The target, Arabidopsis thaliana NADPH-dependent diflavin oxidoreductase 1 (ATR3): KPDCFLKMTRNEVLTKAESTKDVRHFEFQFVSSTIEYEVGDVVELLPSQNSSVVDAFIERCGLDPESFITVGPRETENSSFSEEMITQIPIKLKTFVELTMDVTSASPRRYFFEIMSFYATAEHEKERLQYFASPEGRDDLYNYNQKERRSILEVLEDFPSVQIPFDWLVQLVPPLKPRAFSISSSPLAHPAAVHLTVSIVSWITPYKRTRKGLCSSWLASLAPEQEVNIPVWFHKGSLPAPSQSLP

The starting binder, a nanobody: QVQLQESGGGLVQPGGSLRLSCAASGFTFEDYAMHWVRQAPGEGREWVSDISYSGGRTYYADSVKGRFTIARDNVKNTLYLLMDSLKSDDTAVYYCAKEADYWDSPYGFDSWGQGTQVTVSS

Backbone model:
Amino acid sequence: KPDCFLKMTRNEVLTKAESTKDVRHFEFQFVSSTIEYEVGDVVELLPSQNSSVVDAFIERCGLDPESFITVGPRETENSSFSEEMITQIPIKLKTFVELTMDVTSASPRRYFFEIMSFYATAEHEKERLQYFASPEGRDDLYNYNQKERRSILEVLEDFPSVQIPFDWLVQLVPPLKPRAFSISSSPLAHPAAVHLTVSIVSWITPYKRTRKGLCSSWLASLAPEQEVNIPVWFHKGSLPAPSQSLP
Amino acid sequence: QVQLQESGGGLVQPGGSLRLSCAASGFTFEDYAMHWVRQAPGEGREWVSDISYSGGRTYYADSVKGRFTIARDNVKNTLYLLMDSLKSDDTAVYYCAKEADYWDSPYGFDSWGQGTQVTVSS
């Protein structure tokens, strides 16, 4: 559950037109509730995934985007008092995928390929998937999948005979996670506002395919007047070394 | 959770050798590619080398190719960097880094240790 919502009020390119880098200054304002923060605190923003990519994933998997599913708790709760308080709200499958499953900016791990092999009906696909999951094929898997930054959808399209049940997809597709940014504004200078300086992440793979960071490129695509409410979480500036700011 | 601890740095004369080690915990080490990066005083970070899941494929920056060797031991969950023919330009803090789970990282890694200092001087 987010701490609050922000909406973008400014999107300014900071880098020169001839630069190969794209660095932006973003300004946001609180939508309905205000969170107190300090300079150097961190905000996490949940990115929006491209709807057409989500649709393509759902179609490739043979799923009904309008069907309703129920999200149950994991079995880490063992108090009898909490059973009466557990409420499961049905959600559209498309909404669940959009909000919880990263189909755009994460590559599947080795176990996903193993499970795909059980659901492949073409023999050459099954053999290839078994190879990738095996110790002998592990380095070739690295080159195929992680070095090329292949998405789950791209992998599934390379193995068209594979039809994985949704229950497995929920377990195996990496979760969509908020991305953390250091806050560059002071609430003393800019009351009720949050400013970020963000490098737009871009990557050229060995086979010359362009990959972009999900959150940074999504933020770059937003117009300030748009009515997009961004779910956010605030944290004290206690996050580990500035990994997002150094690379 | 993820913990990476580098060791083996020190002071060495030009032409000398060092072996860096990185102890890894908190993740399934053998399922992730691993990297060495370095940062010289007053400079940005420089990617040095990376190694595939089983160690069968290795990659090096041009500045260290032929002098440095990356290796891993998946039984001991340890990453190594063997540095030969060291030059003063190799003086830096060396960091062990874990392959990123998500593409949002500009260099393709999401965790690193505290680093170990390597100083090459006469």
């Amino acid at each position: 559950k987010p701490d609050c919502f922000l909406k973008m009020t400014r999107n300014e390119v900071l880098t020169k037109a001839e630069s190969t880098k794209d660095v932006r200054h973003f300004e946001f304002q609180f939508v309905s509730s205000t969170i107190e923060y300090e300079v150097g605190d961190v905000v996490e923003l949940l990115p929006s995934q491209n709807s057409s990519v989500v649709d393509a994933f759902i179609e490739r998997c043979g799923l009904d985007p309008e069907s309703f599913i129920t999200v149950g708790p994991r079995e880490t709760e063992n108090s009898s008092f909490s059973e009466e308080m557990i409420t499961q709200i049905p959600i559209k499958l498309k909404t669940f995928v959009e909000l919880t499953m990263d189909v755009t900016s994460a590559s599947p791990r080795r176990y996903f390929f193993e499970i795909m092999s059980f659901y492949a009906t073409a023999e050459h696909e099954k053999e290839r998937l078994q190879y990738f999951a095996s110790p002998e094929g592990r380095d070739d898997l690295y080159n195929y999948n992680q070095k090329e930054r292949r998405s789950i959808l791209e992998v599934l399209e390379d193995f068209p005979s594979v039809q994985i049940p949704f229950d497995w997809l929920v377990q195996l597709v990496p979760p969509l996670k908020p991305r953390a940014f250091s806050i560059s504004s002071s609430p003393l200078a800019h009351p009720a506002a949050v400013h970020l300086t963000v490098s737009i992440v871009s990557w050229i793979t060995p086979y010359k395919r362009t990959r972009k960071g999900l959150c940074s490129s999504w933020l770059a695509s937003l117009a300030p007047e748009q009515e997009v409410n961004i779910p956010v979480w605030f944290h004290k500036g206690s996050l580990p070394a500035p990994s997002q700011s150094l690379p | 959770q993820v913990q990476l601890q580098e060791s083996g740095g020190g002071l060495v004369q030009p032409g000398g050798s060092l072996r860096l080690s990185c102890a890894a915990s908190g993740f399934t080490f053998e399922d992730y590619a691993m990297h060495w990066v370095r940062q010289a005083p007053g400079e940005g970070r420089e990617w040095v080398s990376d190694i595939s899941y089983s160690g069968g494929r290795t990659y090096y920056a041009d500045s260290v190719k032929g002098r440095f060797t990356i290796a891993r031991d998946n039984v001991k969950n340890t990453l190594y960097l063997l540095m030969d023919s060291l030059k003063s330009d190799d003086t830096a803090v060396y960091y062990c880094a874990k392959e990123a789970d998500y593409w949002d990282s500009p260099y393709g890694f999401d965790s690193w240790g505290q680093g170990t200092q390597v100083t090459v001087s006469s």

The target site includes a helical stretch carrying R138, D139, Y142 and K147, a loop around S105, and strand residues R179 and W203. It mixes positive charges with aromatic surfaces. Numbering runs sequentially along each chain, without an antibody scheme. All structures and binding outcomes here are computational estimates, and none has been measured.

## Step 1: Y53W/A100G

Pairing Y53W in CDR2 with A100G in CDR3 gives slightly lower predicted affinity. The larger ring trades target R138 and D139 for L141 and Q146, while glycine loses alanine's backbone hydrogen bond to target R109. Either could be responsible, and the starting sequence remains the working design.

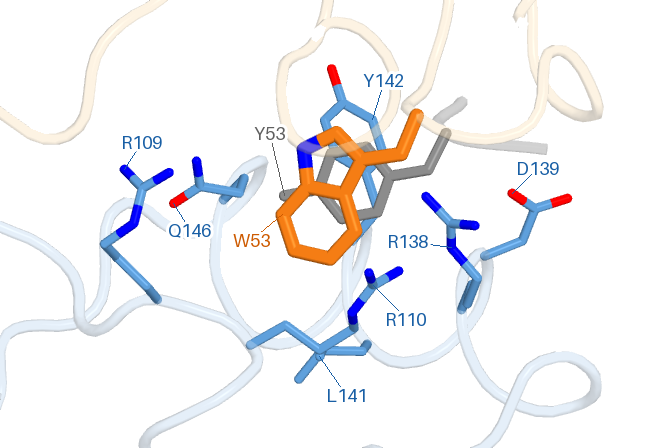
Y53W near target R138, D139, L141 and Y142, with the old side chain gray, the new one orange and target residues blue. Here and below, any dashes link polar atoms that lie close in one sampled model; the discussion ignores those that don't recur across predictions.

## Step 2: D104S/P106W

Predicted affinity is lower with D104S/P106W in CDR3, so both are dropped. Serine gives up aspartate's salt bridge to target R179 and hydrogen bond to target L214. The binder shifts and W106 settles against those residues, but a neutral ring cannot replace the charge pairing.

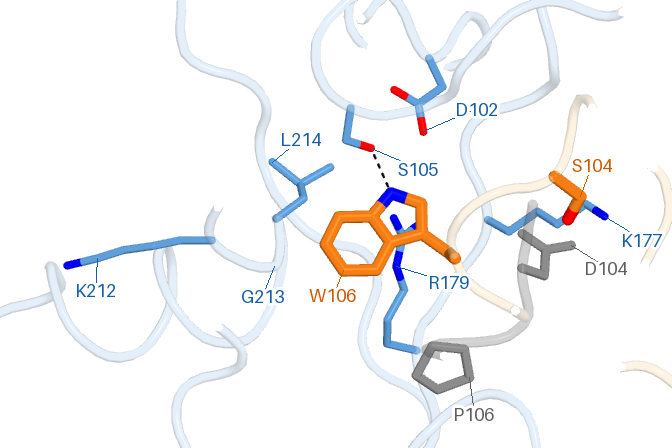
D104S/P106W near target S105, R179 and L214, with the old binder laid onto the new pose.

## Step 3: S54Y/A100G

S54Y in CDR2, combined with A100G, yields higher predicted affinity and becomes the working design. Tyrosine loses serine's side-chain hydrogen bond to target D139 but keeps the backbone bond and rests against target R138, a common aromatic-arginine pairing. G100 again loses the bond to target R109. Neither replacement's contribution is isolated.

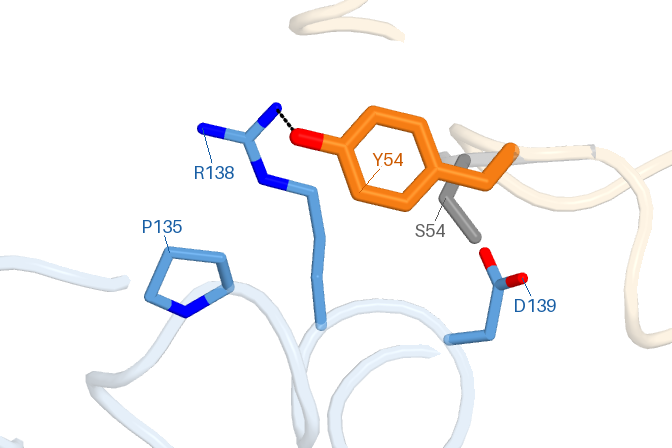
S54Y beside target P135, R138 and D139.

## Step 4: E30D/Y54S

With E30D in CDR1 and the reversal Y54S, predicted affinity is slightly lower, and neither is kept. D30 forms a salt bridge and backbone hydrogen bond with target R138, which E30 only grazed. That may not quite repay removing the tyrosine from the same arginine.

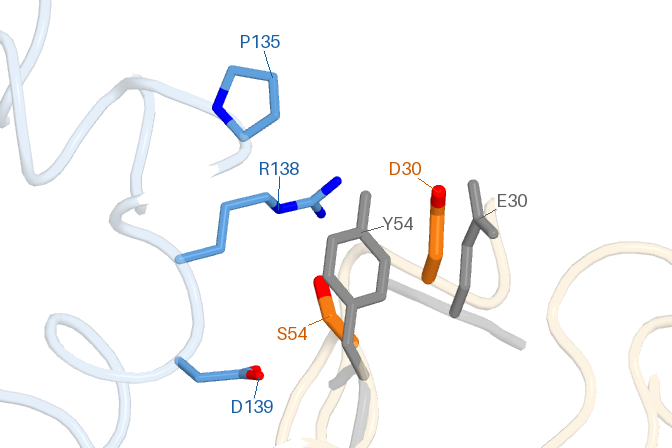
E30D/Y54S beside target P135, R138 and D139.

## Step 5: Y59W/W103D

Y59W in CDR2 and W103D in CDR3 leave predicted affinity about the same, and the working design stands. W59 still touches target N143 but loses the hydrogen bond to it. The pose shifts, and position 103 exchanges tryptophan's broad contact around target S105 for a salt bridge to target R179, which may compensate.

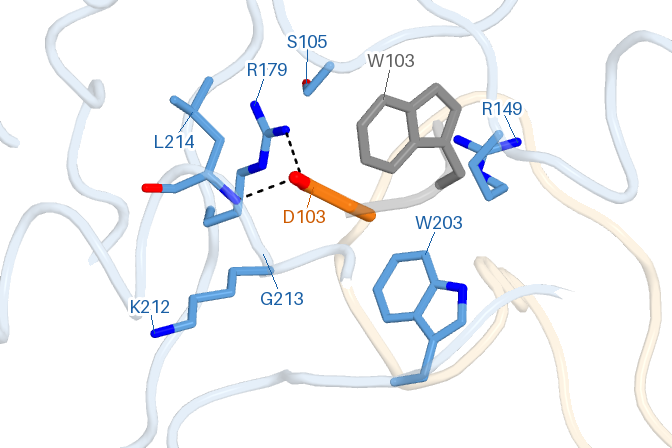
W103D among target S105, R179, W203 and L214.

## Step 6: Y54S/G108D

Predicted affinity edges higher when Y54S comes with G108D in CDR3, and both are adopted. Position 54 loses its contact with target R138, and position 108 has no lasting target contact before or after. These local contacts do not explain the gain, though added negative charge may suit the basic site.

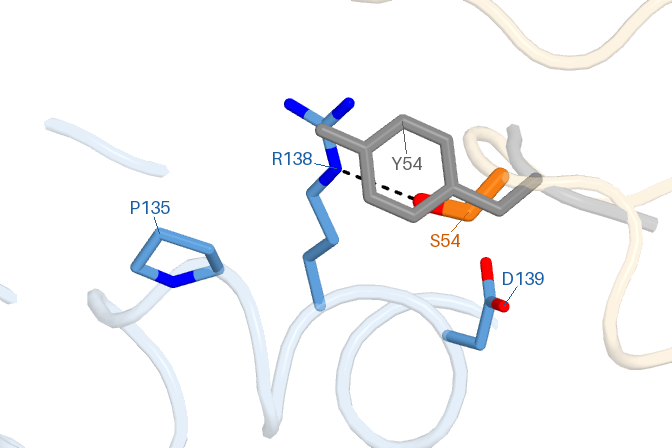
Y54S next to target P135, R138 and D139.

## Step 7: W103Q

On its own, W103Q lowers predicted affinity, so tryptophan stays. Glutamine hydrogen-bonds to target S107 and the backbones of S105, R149 and R150, but loses the ring's contacts with target T104, A106, S151 and R211. Neutral hydrogen bonds seem a poor substitute for that broad surface.

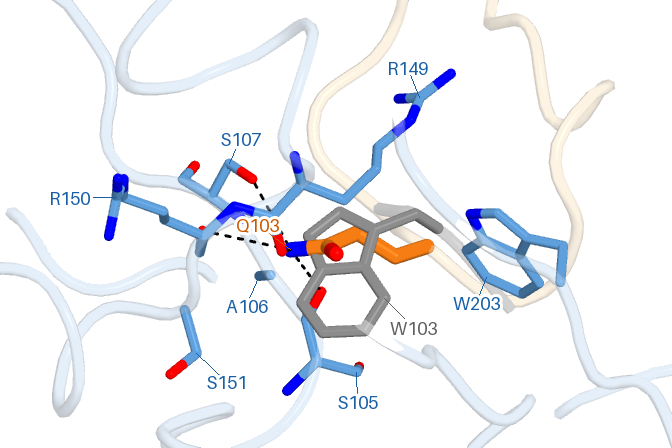
W103Q among target S105, S107, R149 and W203.

## Step 8: S105E

Predicted affinity is essentially unchanged by S105E in the binder's CDR3, which is not kept. Serine lies against target V201, whereas glutamate only brushes target V201 and W203. Neither offers its charge a partner.

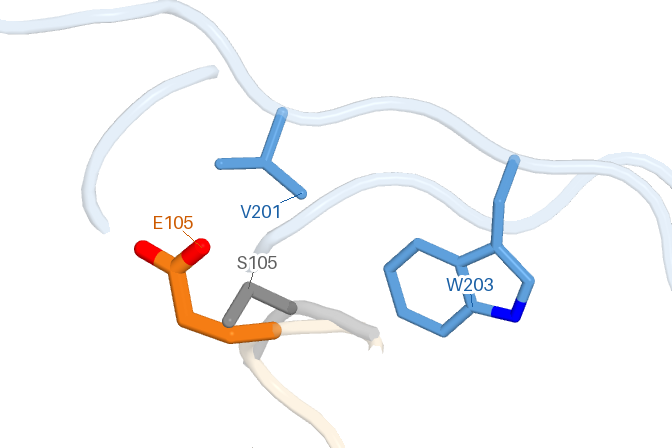
Binder S105E near target V201 and W203.

## Step 9: D50E/K98R/S105T

D50E in CDR2 and K98R/S105T in CDR3 bring slightly higher predicted affinity, and all three enter the working design. E50 retains the hydrogen bond to target Y142 and salt bridge to target K147, perhaps reaching them more comfortably. R98, like the lysine before it, makes no stable target contact, and T105 only skims target V201 and W203. The gain belongs to the set.

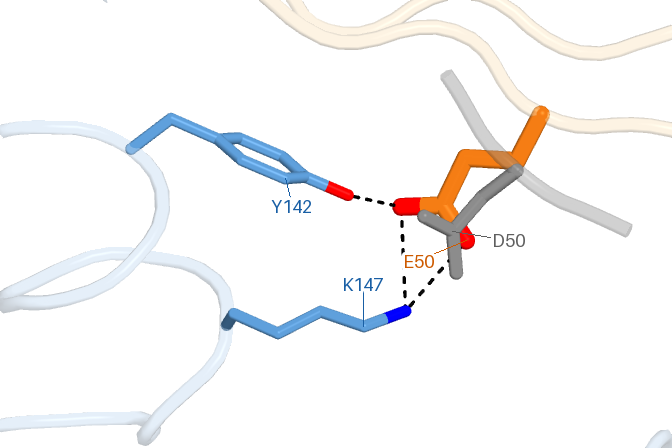
D50E with target Y142 and K147.

## Step 10: G56W/Y102Q/D104S

Predicted affinity is far lower with G56W in CDR2 and Y102Q/D104S in CDR3, and the set is discarded. W56 keeps glycine's backbone bond to target D139. As the pose shifts, Q102 moves toward target S107 and R109, abandoning tyrosine's contacts with target D102, A106, P175 and K177. S104 forfeits the salt bridge to target R179. Losing these neighboring anchors together is a plausible cause.

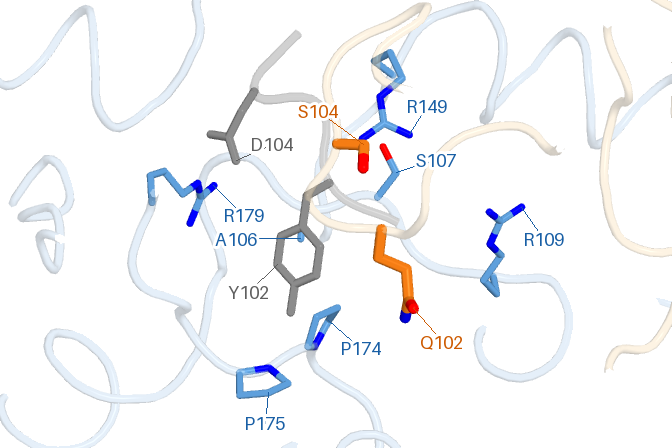
Y102Q/D104S near target S107, P174, P175 and R179, with the old binder laid onto the new pose.

## Step 11: E50D/D108L

E50D/D108L results in lower predicted affinity and is not carried forward. The shorter D50 still bonds to target Y142 and K147, while L108 makes only glancing contact with target R149. Binder E99 and G100 lose backbone bonds to target R109. Those losses, the shorter reach or the missing charge could each matter.

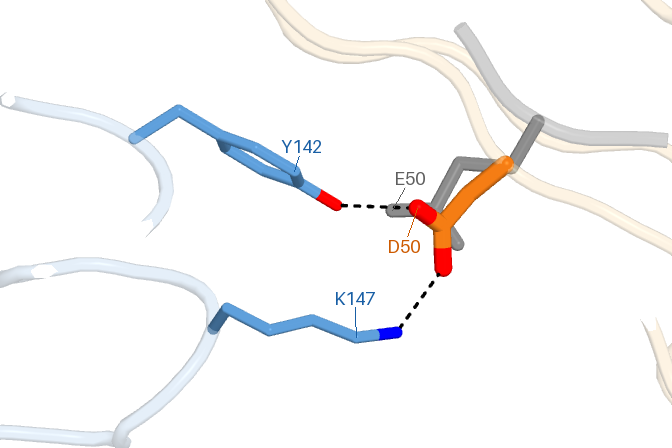
E50D beside target Y142 and K147.

## Step 12: E50D/S54N/G55S

Three CDR2 replacements, E50D/S54N/G55S, send predicted affinity far lower, leaving the working design as it is. The direct contacts offer little explanation: D50 keeps its partners, N54 keeps the backbone bond to target D139, and position 55 remains peripheral. Replacing flexible glycine might strain the loop.

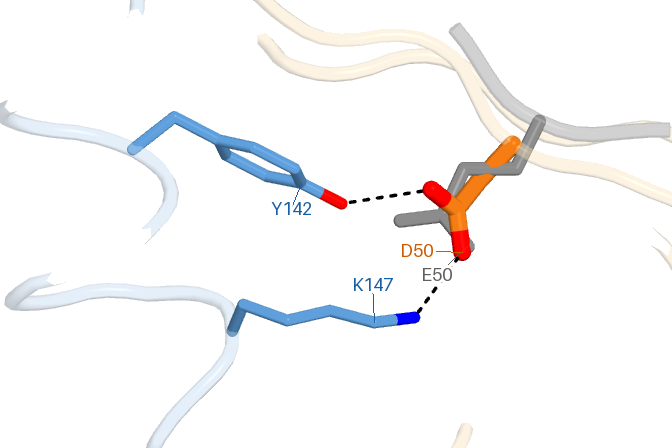
E50D facing target Y142 and K147.

## Step 13: T105E

T105E makes no appreciable difference to predicted affinity, so threonine remains. Both side chains sit at the fringe of target V201 and W203, with glutamate also grazing target Q244. As in step 8, this position appears tolerant.

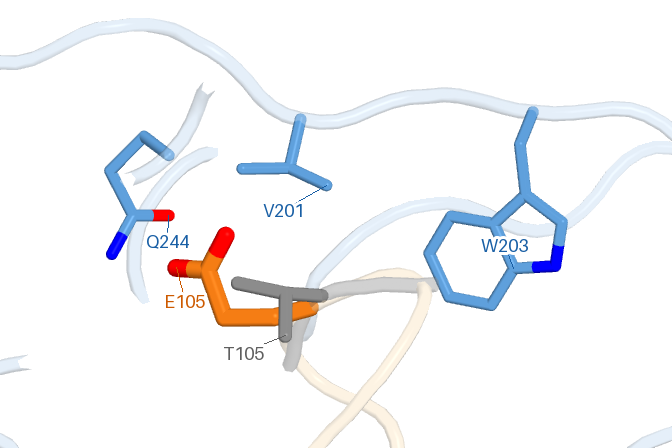
T105E near target V201, W203 and Q244.

## Step 14: A33S/E50D

Combining A33S in CDR1 with E50D lowers predicted affinity, and neither is retained. S33 sits against target Y142 as alanine did, and D50 keeps its bonds, though binder D31 loses a backbone bond to target R109. A hydroxyl may fit poorly beside the ring. Every set containing E50D has fared worse, which suggests, without isolating it, that glutamate's length helps.

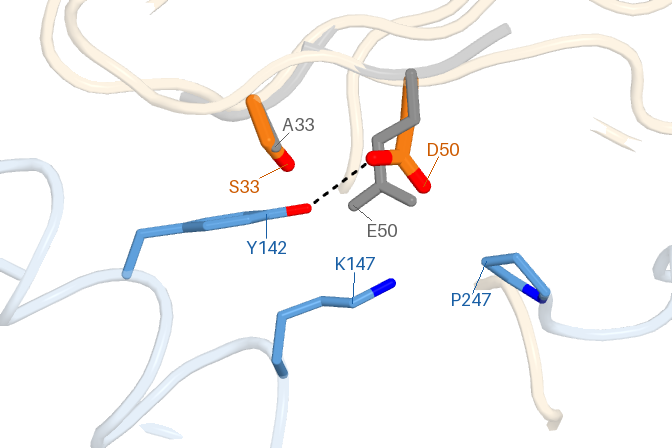
A33S/E50D with target Y142, K147 and P247.

## What this target wants

The best design overall comes from step 9: QVQLQESGGGLVQPGGSLRLSCAASGFTFEDYAMHWVRQAPGEGREWVSEISYSGGRTYYADSVKGRFTIARDNVKNTLYLLMDSLKSDDTAVYYCAREGDYWDTPYDFDSWGQGTQVTVSS

It carries D50E/K98R/A100G/S105T/G108D. Its predicted affinity is far higher than the starting design's, and its interface is modelled with confidence.

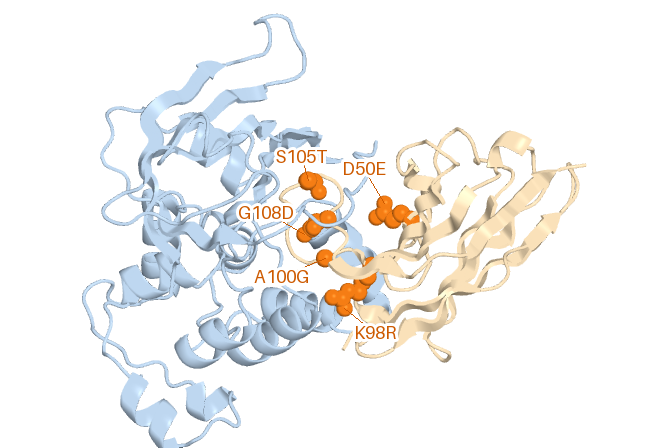
The final complex, with the target pale blue, the binder pale orange and side chains that differ from the start as orange spheres.

The predictions favor a CDR3 with aromatic anchors flanked by acids. Binder Y102 lies against target P174 and P175, W103 spans the target's S105 loop and W203, and binder E99, D101 and D104 pair with target R149, R109 and R179, respectively.

Elsewhere, they favor an acid at binder position 50, probably glutamate, for target Y142 and K147. The best design also keeps small A33 and aromatic Y53 against target Y142, D31 paired with target R110, and a glycine-containing CDR2 turn whose backbone bonds to target D139. Binder position 105 accepts several polar residues, while R98, G100 and D108 are supported only in combination.

The predictions argue against glutamine at 103, although aspartate there is tolerated alongside Y59W in a shifted pose. With less certainty, because the replacements came in groups, they also discourage removing the binder's D104 charge or Y102 ring, placing leucine at 108, or remodelling the turn at G55.